# Fitting a nanobody to a PTS EIIA domain

How can a binder grip a surface where greasy side chains lie beside exposed backbone and charged groups? It must cover the nonpolar atoms while giving partners to any polar groups it takes out of water. That is the problem at this site on the PTS EIIA type-1 domain-containing protein from Lactiplantibacillus.

Target sequence: MFKLSAPVRGHHVTLSNDSALLLAIHPTDLAIYAPLNGEIVALTSNSARIIGLDGQLYRLALTDPNGNFEWQVRIGDSVSPISLLGTLRQNLSKAAIVTCEQISVQATKVEHQSYAFNY

Starting nanobody (VHH): QVQLVESGGGSVQAGGSLRLSCAASGTDLSYYQVGWFRQAPGKEREGVAALIPSLGSTYYADSVKGRFTVSLDNAKNTVYLQMNSLKPEDTALYYCAAGLTLSRRLSNLDIYDYWGQGTQVTVSA

The predicted pose of the binder on its target:
Amino acid sequence: MFKLSAPVRGHHVTLSNDSALLLAIHPTDLAIYAPLNGEIVALTSNSARIIGLDGQLYRLALTDPNGNFEWQVRIGDSVSPISLLGTLRQNLSKAAIVTCEQISVQATKVEHQSYAFNY
Amino acid sequence: QVQLVESGGGSVQAGGSLRLSCAASGTDLSYYQVGWFRQAPGKEREGVAALIPSLGSTYYADSVKGRFTVSLDNAKNTVYLQMNSLKPEDTALYYCAAGLTLSRRLSNLDIYDYWGQGTQVTVSA
């Protein structure tokens, strides 16, 4: 089981073992750090994708109606848990949540139709 | 103290619609996972729908997909279950529930800390 570093200070949300999320935090601070050692491979206003040293792909995301990340890193940057990636915009809703999940190229469909053939 | 109160149940003919309400007091549902459950006489309680407002995620049982919609009105701190195209097999006592643990499985009742008293839905043929 891989453990991530908390990317932001805040209140951790309890996740059941059937959750797709690896962590979920209601932020109380604006500074965003990398949840693991890796390389930035994609950035959007509300997410970052990081390939970890384990070769797996991770998505760090913010969910908030008006919230954005303001990135201070670029695609291709090497990062670690002490690396500041950027900041959250102020005026987040009280229910704003920062999440991290491992992304899979396999479909997450329950039936596992065409994708399950080779696995 | 968190309290959940369901309303909006009743009797309706097959093909009809009902909207159930779950009004919360003592907390803000936007931090919670909210679930709708139902139990028919002689059957086990089953998950119908769930909403995670903080993530904007919704989940539905296969038997109700396309017919039922769950939503939250933040201003009223109330979760709704819109039930369209009702069938006799939808007849049950409907419960809402809320918990701080997130789960993507409708069958995981253990994550819900607070439960309403239920509201009866009866669908006649």
């Amino acid at each position: 089981m891989f453990k991530l570093s908390a990317p932001v200070r805040g209140h951790h949300v309890t996740l059941s073992n059937d959750s797709a999320l690896l962590l979920a935090i209601h932020p109380t601070d604006l500074a965003i750090y990398a949840p693991l050692n890796g390389e930035i491979v994609a950035l959007t206003s509300n997410s970052a994708r990081i390939i970890g040293l384990d070769g797996q792909l991770y998505r760090l995301a913010l969910t908030d109606p008006n919230g954005n990340f303001e990135w201070q890193v670029r695609i291709g940057d090497s990062v670690s848990p002490i690396s500041l990636l950027g900041t959250l915009r102020q005026n987040l809703s009280k229910a704003a949540i920062v999440t991290c999940e491992q992304i899979s190229v396999q479909a997450t469909k329950v039936e596992h139709q065409s994708y399950a053939f080779n696995y | 103290q968190v309290q959940l109160v369901e309303s909006g149940g009743g009797s309706v003919q097959a093909g009809g619609s009902l909207r159930l309400s779950c009004a919360a007091s003592g907390t803000d549902l936007s931090y919670y996972q909210v679930g709708w459950f139902r139990q028919a006489p002689g059957k086990e309680r089953e998950g119908v729908a769930a909403l995670i407002p903080s993530l904007g995620s919704t989940y539905y049982a296969d038997s109700v997909k396309g017919r039922f919609t769950v939503s939250l009105d933040n201003a009223k701190n109330t979760v709704y279950l819109q039930m369209n195209s009702l069938k006799p097999e939808d007849t049950a006592l409907y419960y809402c529930a809320a918990g701080l643990t997130l789960s993507r499985r409708l069958s995981n009742l253990d994550i819900y800390d607070y439960w309403g008293q239920g509201t009866q839905v009866t669908v006649s043929a």

The structures here are modeled, so every effect on binding is a prediction rather than a measurement. Numbering is sequential along each chain and follows no antibody scheme.

At the start, the binder's CDR3 loop runs along target residues Val13 to Ala20, CDR2 rests against target Ile97, and CDR1 reaches target His26 and Lys94. Each variant is made from, and compared with, the best design so far, called the reference.

## Charged contacts and the flanks of CDR3

Suppose D28N/R105H were introduced into the binder. What would happen to its binding?

Result: It would probably weaken greatly. In the reference, binder Asp28 forms a salt bridge with target Lys94, and binder Arg105 lies against target Asp18. Both replacements are largely uncharged, so lost electrostatic attraction is a plausible cause. The variant cannot be placed reliably on the target, however, and neither mutation can be blamed alone.

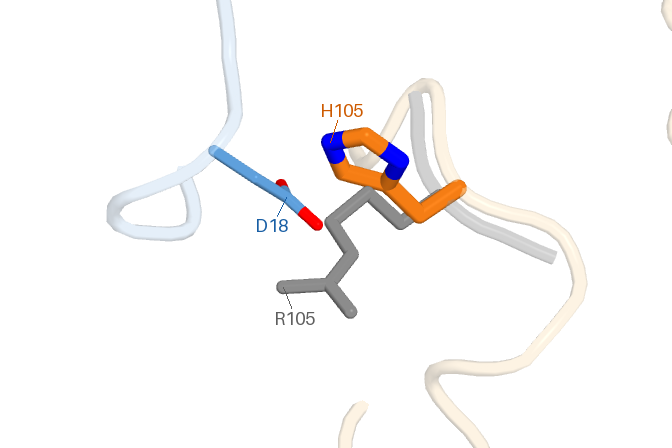
R105H near target Asp18, with the old side chain in gray, the new one in orange and the target in blue. Dashes in these pictures mark polar contacts in a single prediction; the discussion ignores those that don't recur across predictions.

If L100F/N108D were made, would you call the result a stronger or weaker binder?

Result: Much weaker, by prediction. Binder Leu100 only grazes target Val13 and Thr14, while binder Asn108 hydrogen-bonds to target Asp18. The new contacts are uncertain. Aspartate could repel Asp18, and phenylalanine could be too bulky, but this pair does not separate those possibilities.

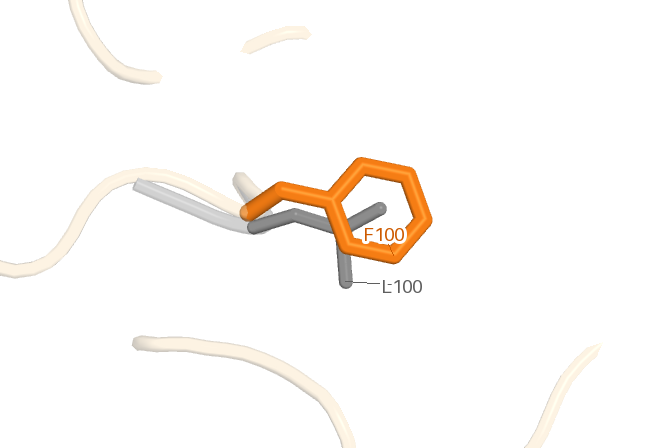
L100F, with the variant laid onto the reference pose and no target residue close enough to draw.

Would dropping L100V/D110E from the panel mean missing a better binder?

Result: No, predicted binding declines. Binder Leu100 makes only glancing contact, and binder Asp110 has no lasting partner on the target. With no dependable pose for the variant, the contacts do not explain the loss.

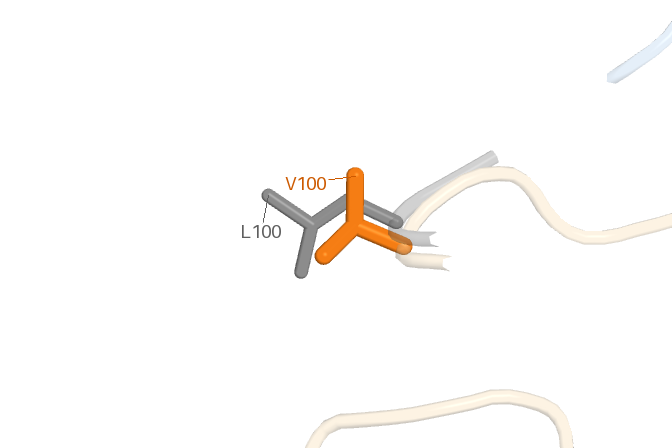
L100V, with no target residue near enough to be shown.

What happens to binding of the target when the binder carries N108D alone?

Result: Binding probably deteriorates sharply. The amide of binder Asn108 can donate a hydrogen bond to target Asp18. Aspartate has nearly the same shape, but lacks that donor and brings a negative charge. Although the variant's pose is unresolved, repulsion is a reasonable inference, and this mutation could by itself account for the loss with L100F/N108D.

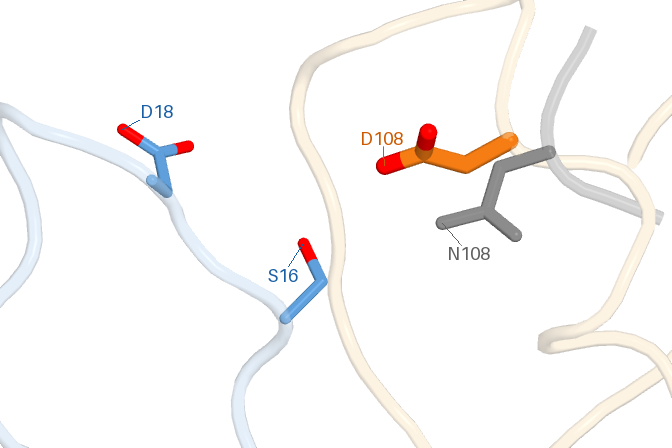
N108D beside target Ser16 and Asp18.

Does the L55V/N108Y variant represent an improvement in binding to the target?

Result: No, a large predicted regression, and the starting design remains the reference. Binder Leu55 normally rests on target Ile97, which the shorter valine may struggle to reach. Tyrosine is much larger than binder Asn108 and may not reproduce its hydrogen bond to target Asp18. Either could matter, and there is no trustworthy pose to decide between them.

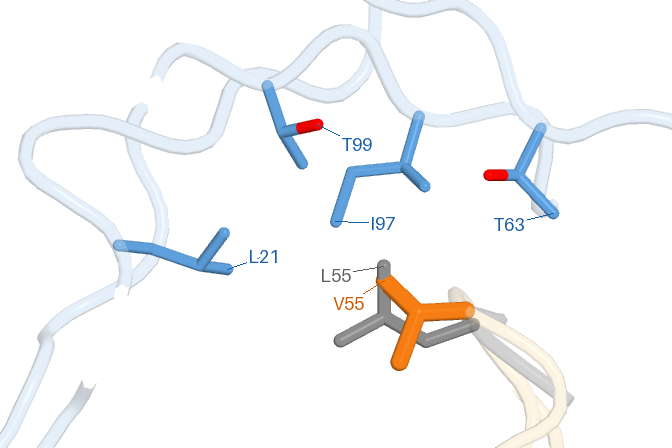
L55V laid onto the reference pose, with target Leu21, Thr63, Ile97 and Thr99.

## The center of CDR3 and the neighboring loops

Suppose L102F/S103T were introduced. How would binding respond?

Result: It would likely improve, and this variant becomes the reference. Like the leucine before it, binder Phe102 sits against target Val13 and Leu15 and pairs its backbone with those of Thr14 and Ser16. Binder Thr103 keeps the hydrogen bonds to target Ser16 and Asp18. The partners are unchanged, so the cause is unclear, though the ring may cover the nonpolar patch more fully.

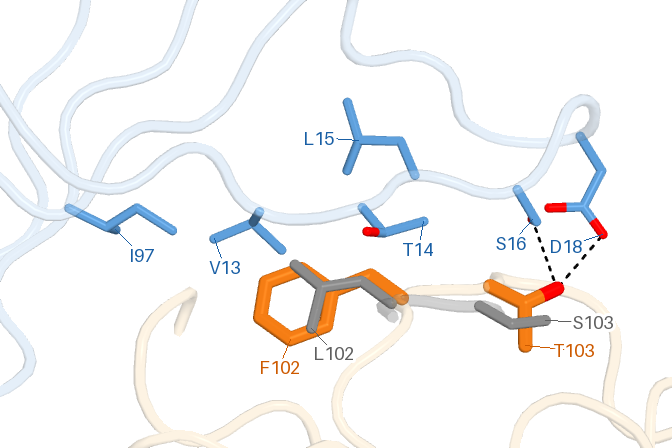
L102F/S103T with target Val13, Thr14, Leu15, Ser16, Asp18 and Ile97.

If Y31S were made, would you expect a stronger or weaker binder?

Result: A far weaker one is predicted. Binder Tyr31 lies against target His26, Lys94 and Ala95 and hydrogen-bonds to the Lys94 backbone. Serine retains a hydroxyl but probably lacks the reach and surface to do either job. The variant has no reliable modeled position.

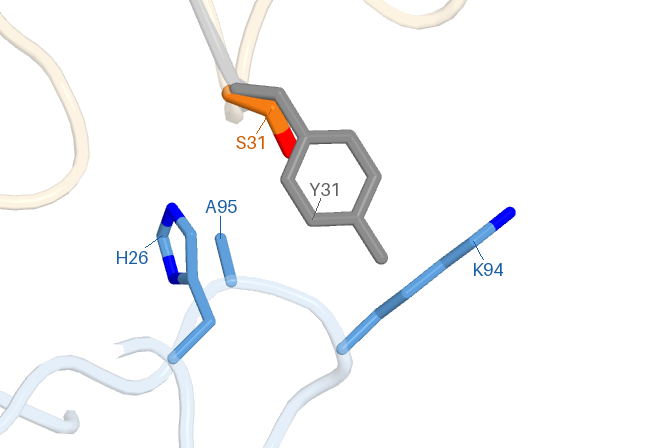
Y31S laid onto the reference pose, with target His26, Lys94 and Ala95.

Would leaving out T103S mean missing a better binder?

Result: Yes, it is predicted to bind better and becomes the reference. Binder Ser103 keeps the hydrogen bond to target Asp18 but loses the one to Ser16, so its own contacts do not explain the gain. Binder Phe102 now also reaches target Ile97, suggesting that the loop settles differently without threonine's methyl group. The reference now differs from the start only by L102F, which isolates that mutation as beneficial.

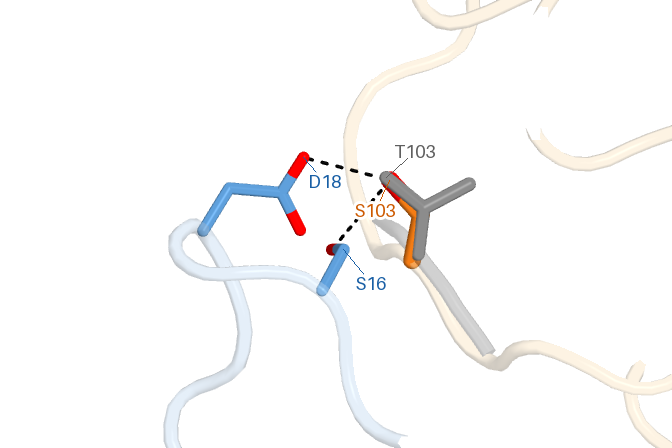
T103S beside target Ser16 and Asp18.

## CDR2 and the nonpolar patch

What happens to binding when the binder carries S54V/F102Y?

Result: It probably falls steeply. Binder Ser54 fits against target Ala95 and Ile97, and binder Phe102 covers target Val13, Leu15 and Ile97. Valine may crowd the first spot, while tyrosine may push a polar hydroxyl into the second. The new contacts cannot be assigned with confidence, so both remain possible causes.

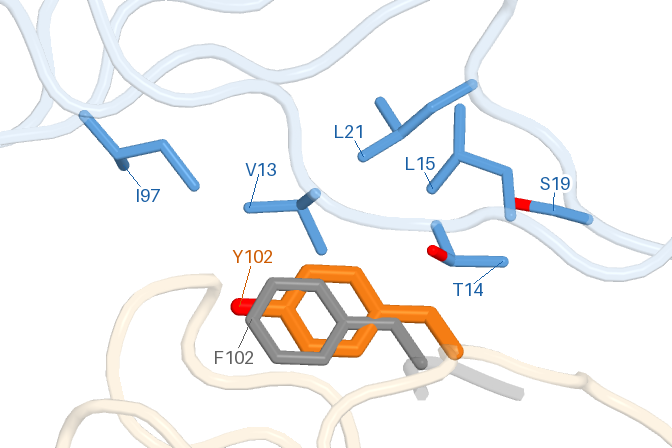
F102Y among target Val13, Thr14, Leu15, Ser19, Leu21 and Ile97.

Does L55H represent an improvement in binding?

Result: No, a predicted regression. In this reference, binder Leu55 touches both Leu21 and Ile97 of the target, whereas histidine keeps only Leu21. A polar ring probably suits these aliphatic side chains less well. Binder Asp28 regains its salt bridge with target Lys94, but that does not rescue the variant.

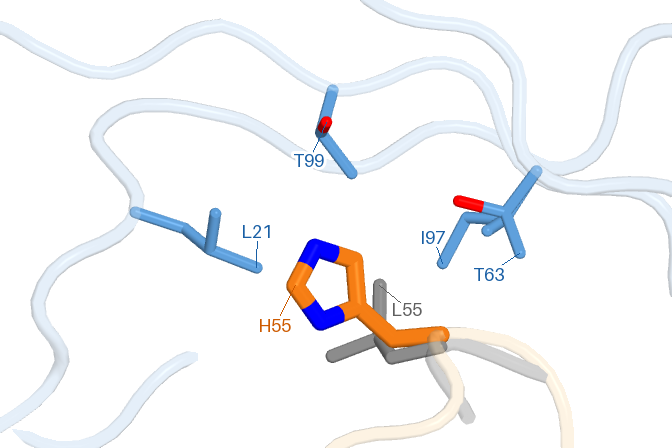
L55H with target Leu21, Thr63, Ile97 and Thr99.

Suppose L55F were introduced. What would happen to binding?

Result: It would probably weaken a great deal. Phenylalanine is nonpolar, like the leucine that spans target Leu21 and Ile97, yet the variant finds no convincing pose. Hydrophobicity alone seems insufficient here, perhaps because a broad, rigid ring cannot fit where a branched chain does.

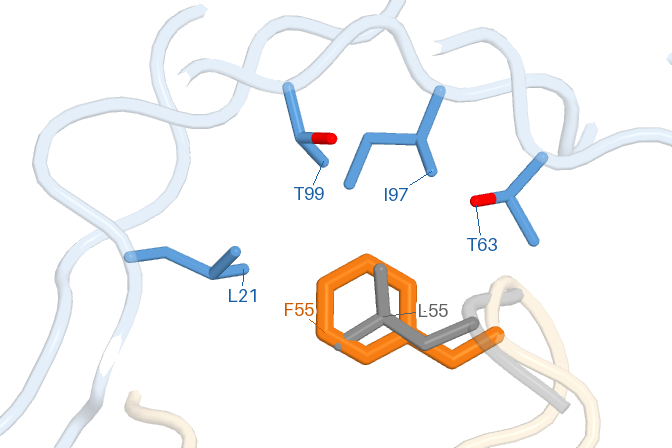
L55F with target Leu21, Thr63, Ile97 and Thr99.

## CDR3 along the target loop

If R104Q/N108R were made, would the binder be stronger or weaker?

Result: Weaker, by prediction. Binder Arg108 gains a salt bridge with target Asp18 and a hydrogen bond to Asn17, replacing asparagine's bond to Asp18. Meanwhile, the hydrogen bonds from binder Arg104 to target Asp18 and Tyr119 disappear, and Gln104 merely brushes target Asp18, Ser19 and Ala20. Those losses may outweigh the new charge pair, although neither mutation is tested alone.

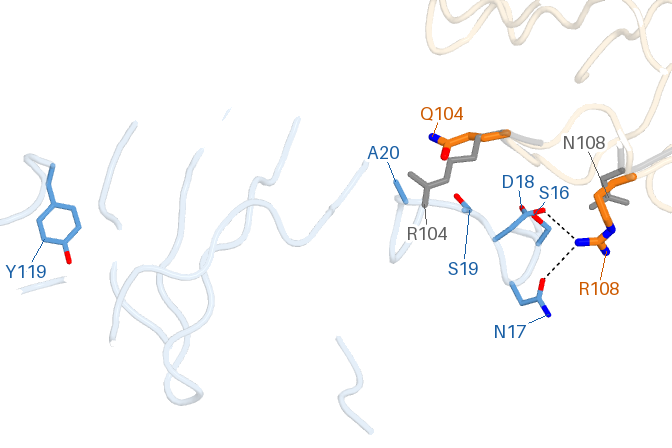
R104Q/N108R with target Ser16, Asn17, Asp18, Ser19, Ala20 and Tyr119.

Would dropping I111N from the panel mean overlooking a better binder?

Result: No, expected binding declines sharply. Binder Ile111 has no persistent contact with the target, and asparagine only skims target Ser16, so the contacts do not explain the effect. One possibility is that the nonpolar isoleucine supports the shape of CDR3 from within the nanobody.

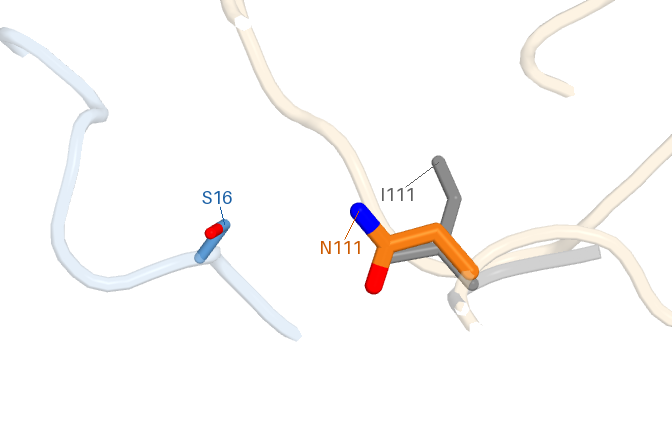
I111N near target Ser16.

What happens to binding when the binder carries F102I?

Result: It probably deteriorates greatly. Binder Ile102 retains contact with target Val13 and Leu15, along with the backbone pairing to Thr14 and Ser16. It does not reach target Ile97, however, and binder Leu55 loses target Leu21. A smaller side chain that branches close to the backbone apparently fills this patch less well and may disturb the adjacent loop's fit.

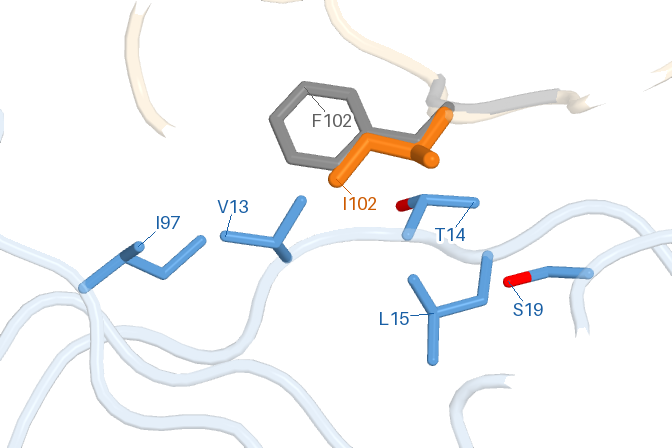
F102I with target Val13, Thr14, Leu15, Ser19 and Ile97.

## Contacts across the three loops

Does Y31R/L100R represent an improvement in binding?

Result: Yes, a predicted improvement, and both mutations enter the reference. Binder Arg31 keeps tyrosine's contact with target His26 and hydrogen-bonds to the Lys94 backbone, while giving up packing against Lys94 and Ala95. Unlike serine, arginine offers length as well as hydrogen-bond donors, which may explain why it fits. Binder Arg100, like leucine, only grazes target Val13 and Thr14. The gain cannot be assigned to either mutation separately.

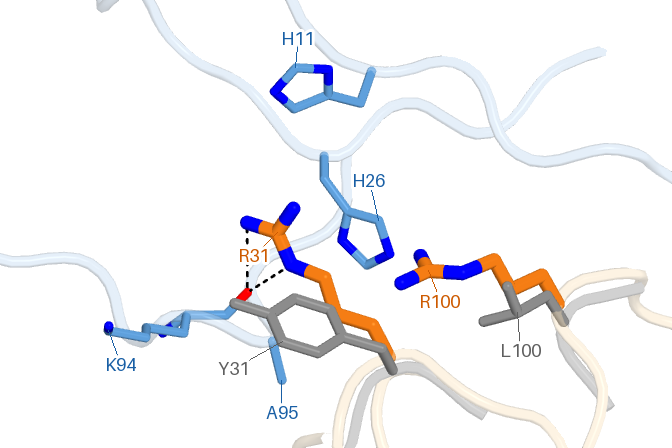
Y31R/L100R with target His11, His26, Lys94 and Ala95.

Suppose L55I/R105K were introduced. How would binding change?

Result: It would probably weaken. Binder Ile55 still meets target Ile97 but loses Leu21, while binder Lys105 lies against target Asp18 as arginine did. The lost contact suggests that the altered branching at position 55 matters, though a cost from lysine cannot be excluded.

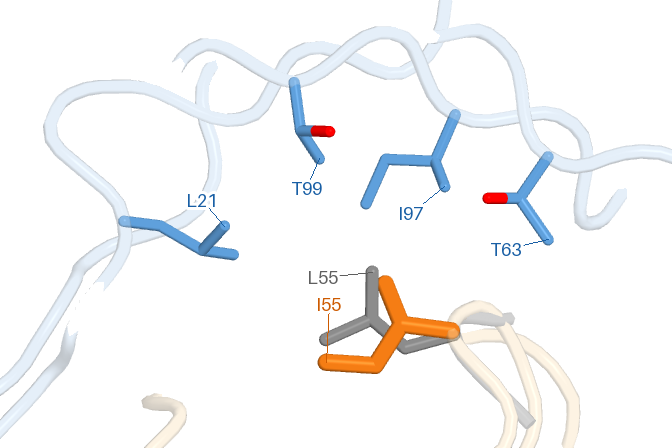
L55I with target Leu21, Thr63, Ile97 and Thr99.

If R31Y/F102Y were made, would you call the result stronger or weaker?

Result: Much weaker in the prediction. Binder Tyr31 recovers its packing against target Lys94 and Ala95, and binder Tyr102 keeps phenylalanine's partners, although binder Ser54 loses target Ala95. These contacts hardly explain so large a drop. Tyr31 is tolerated in earlier references, whereas both variants containing Tyr102 fare badly, so burying its hydroxyl is a plausible but unisolated cause.

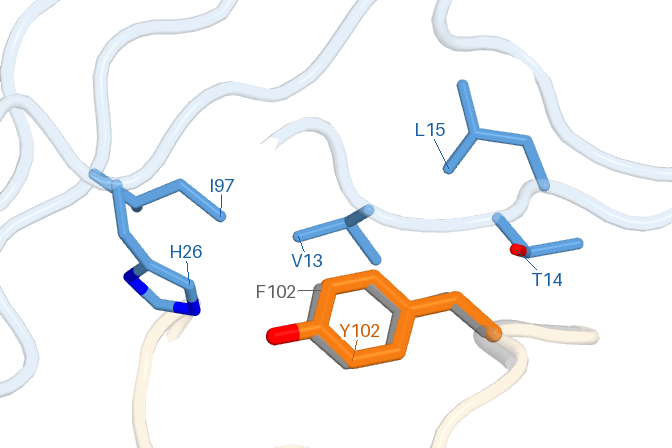
F102Y with target Val13, Thr14, Leu15, His26 and Ile97.

## The whole interface

The best design overall carries Y31R/L100R/L102F. It is predicted to bind far better than the starting nanobody, and its interface is modeled with confidence.

Final sequence: QVQLVESGGGSVQAGGSLRLSCAASGTDLSRYQVGWFRQAPGKEREGVAALIPSLGSTYYADSVKGRFTVSLDNAKNTVYLQMNSLKPEDTALYYCAAGRTFSRRLSNLDIYDYWGQGTQVTVSA

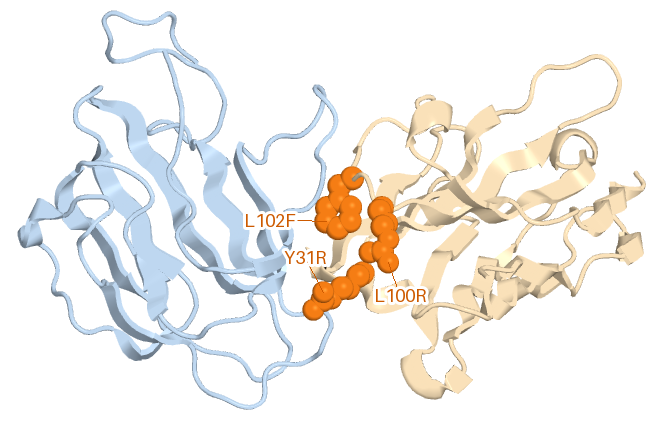
The final complex, with the target in pale blue, the binder in pale orange and the side chains that differ from the start as orange spheres.

The predictions favor a CDR3 that pairs its backbone with target Thr14 and Ser16, with binder Thr101 alongside and Phe102 covering target Val13, Leu15 and Ile97. In CDR2, they favor leucine at position 55 to span target Leu21 and Ile97, next to a small Ser54. Binder position 31 appears to need a long side chain, arginine or tyrosine, that reaches target His26 and the Lys94 backbone.

Around target Asp18, the predictions favor hydrogen-bond donors and positive charge, supplied by binder Ser103, Arg104 and Arg105. They also support keeping binder Asn108 and Ile111, even though neither is among the final design's main contacts.

The changes they disfavor in the binder are an acid at 108, asparagine at 111, serine at 31, a ring at 55 and isoleucine at 102. Tyrosine at 102 and valine or isoleucine at 55 also look unfavorable, but that evidence comes only from paired mutations.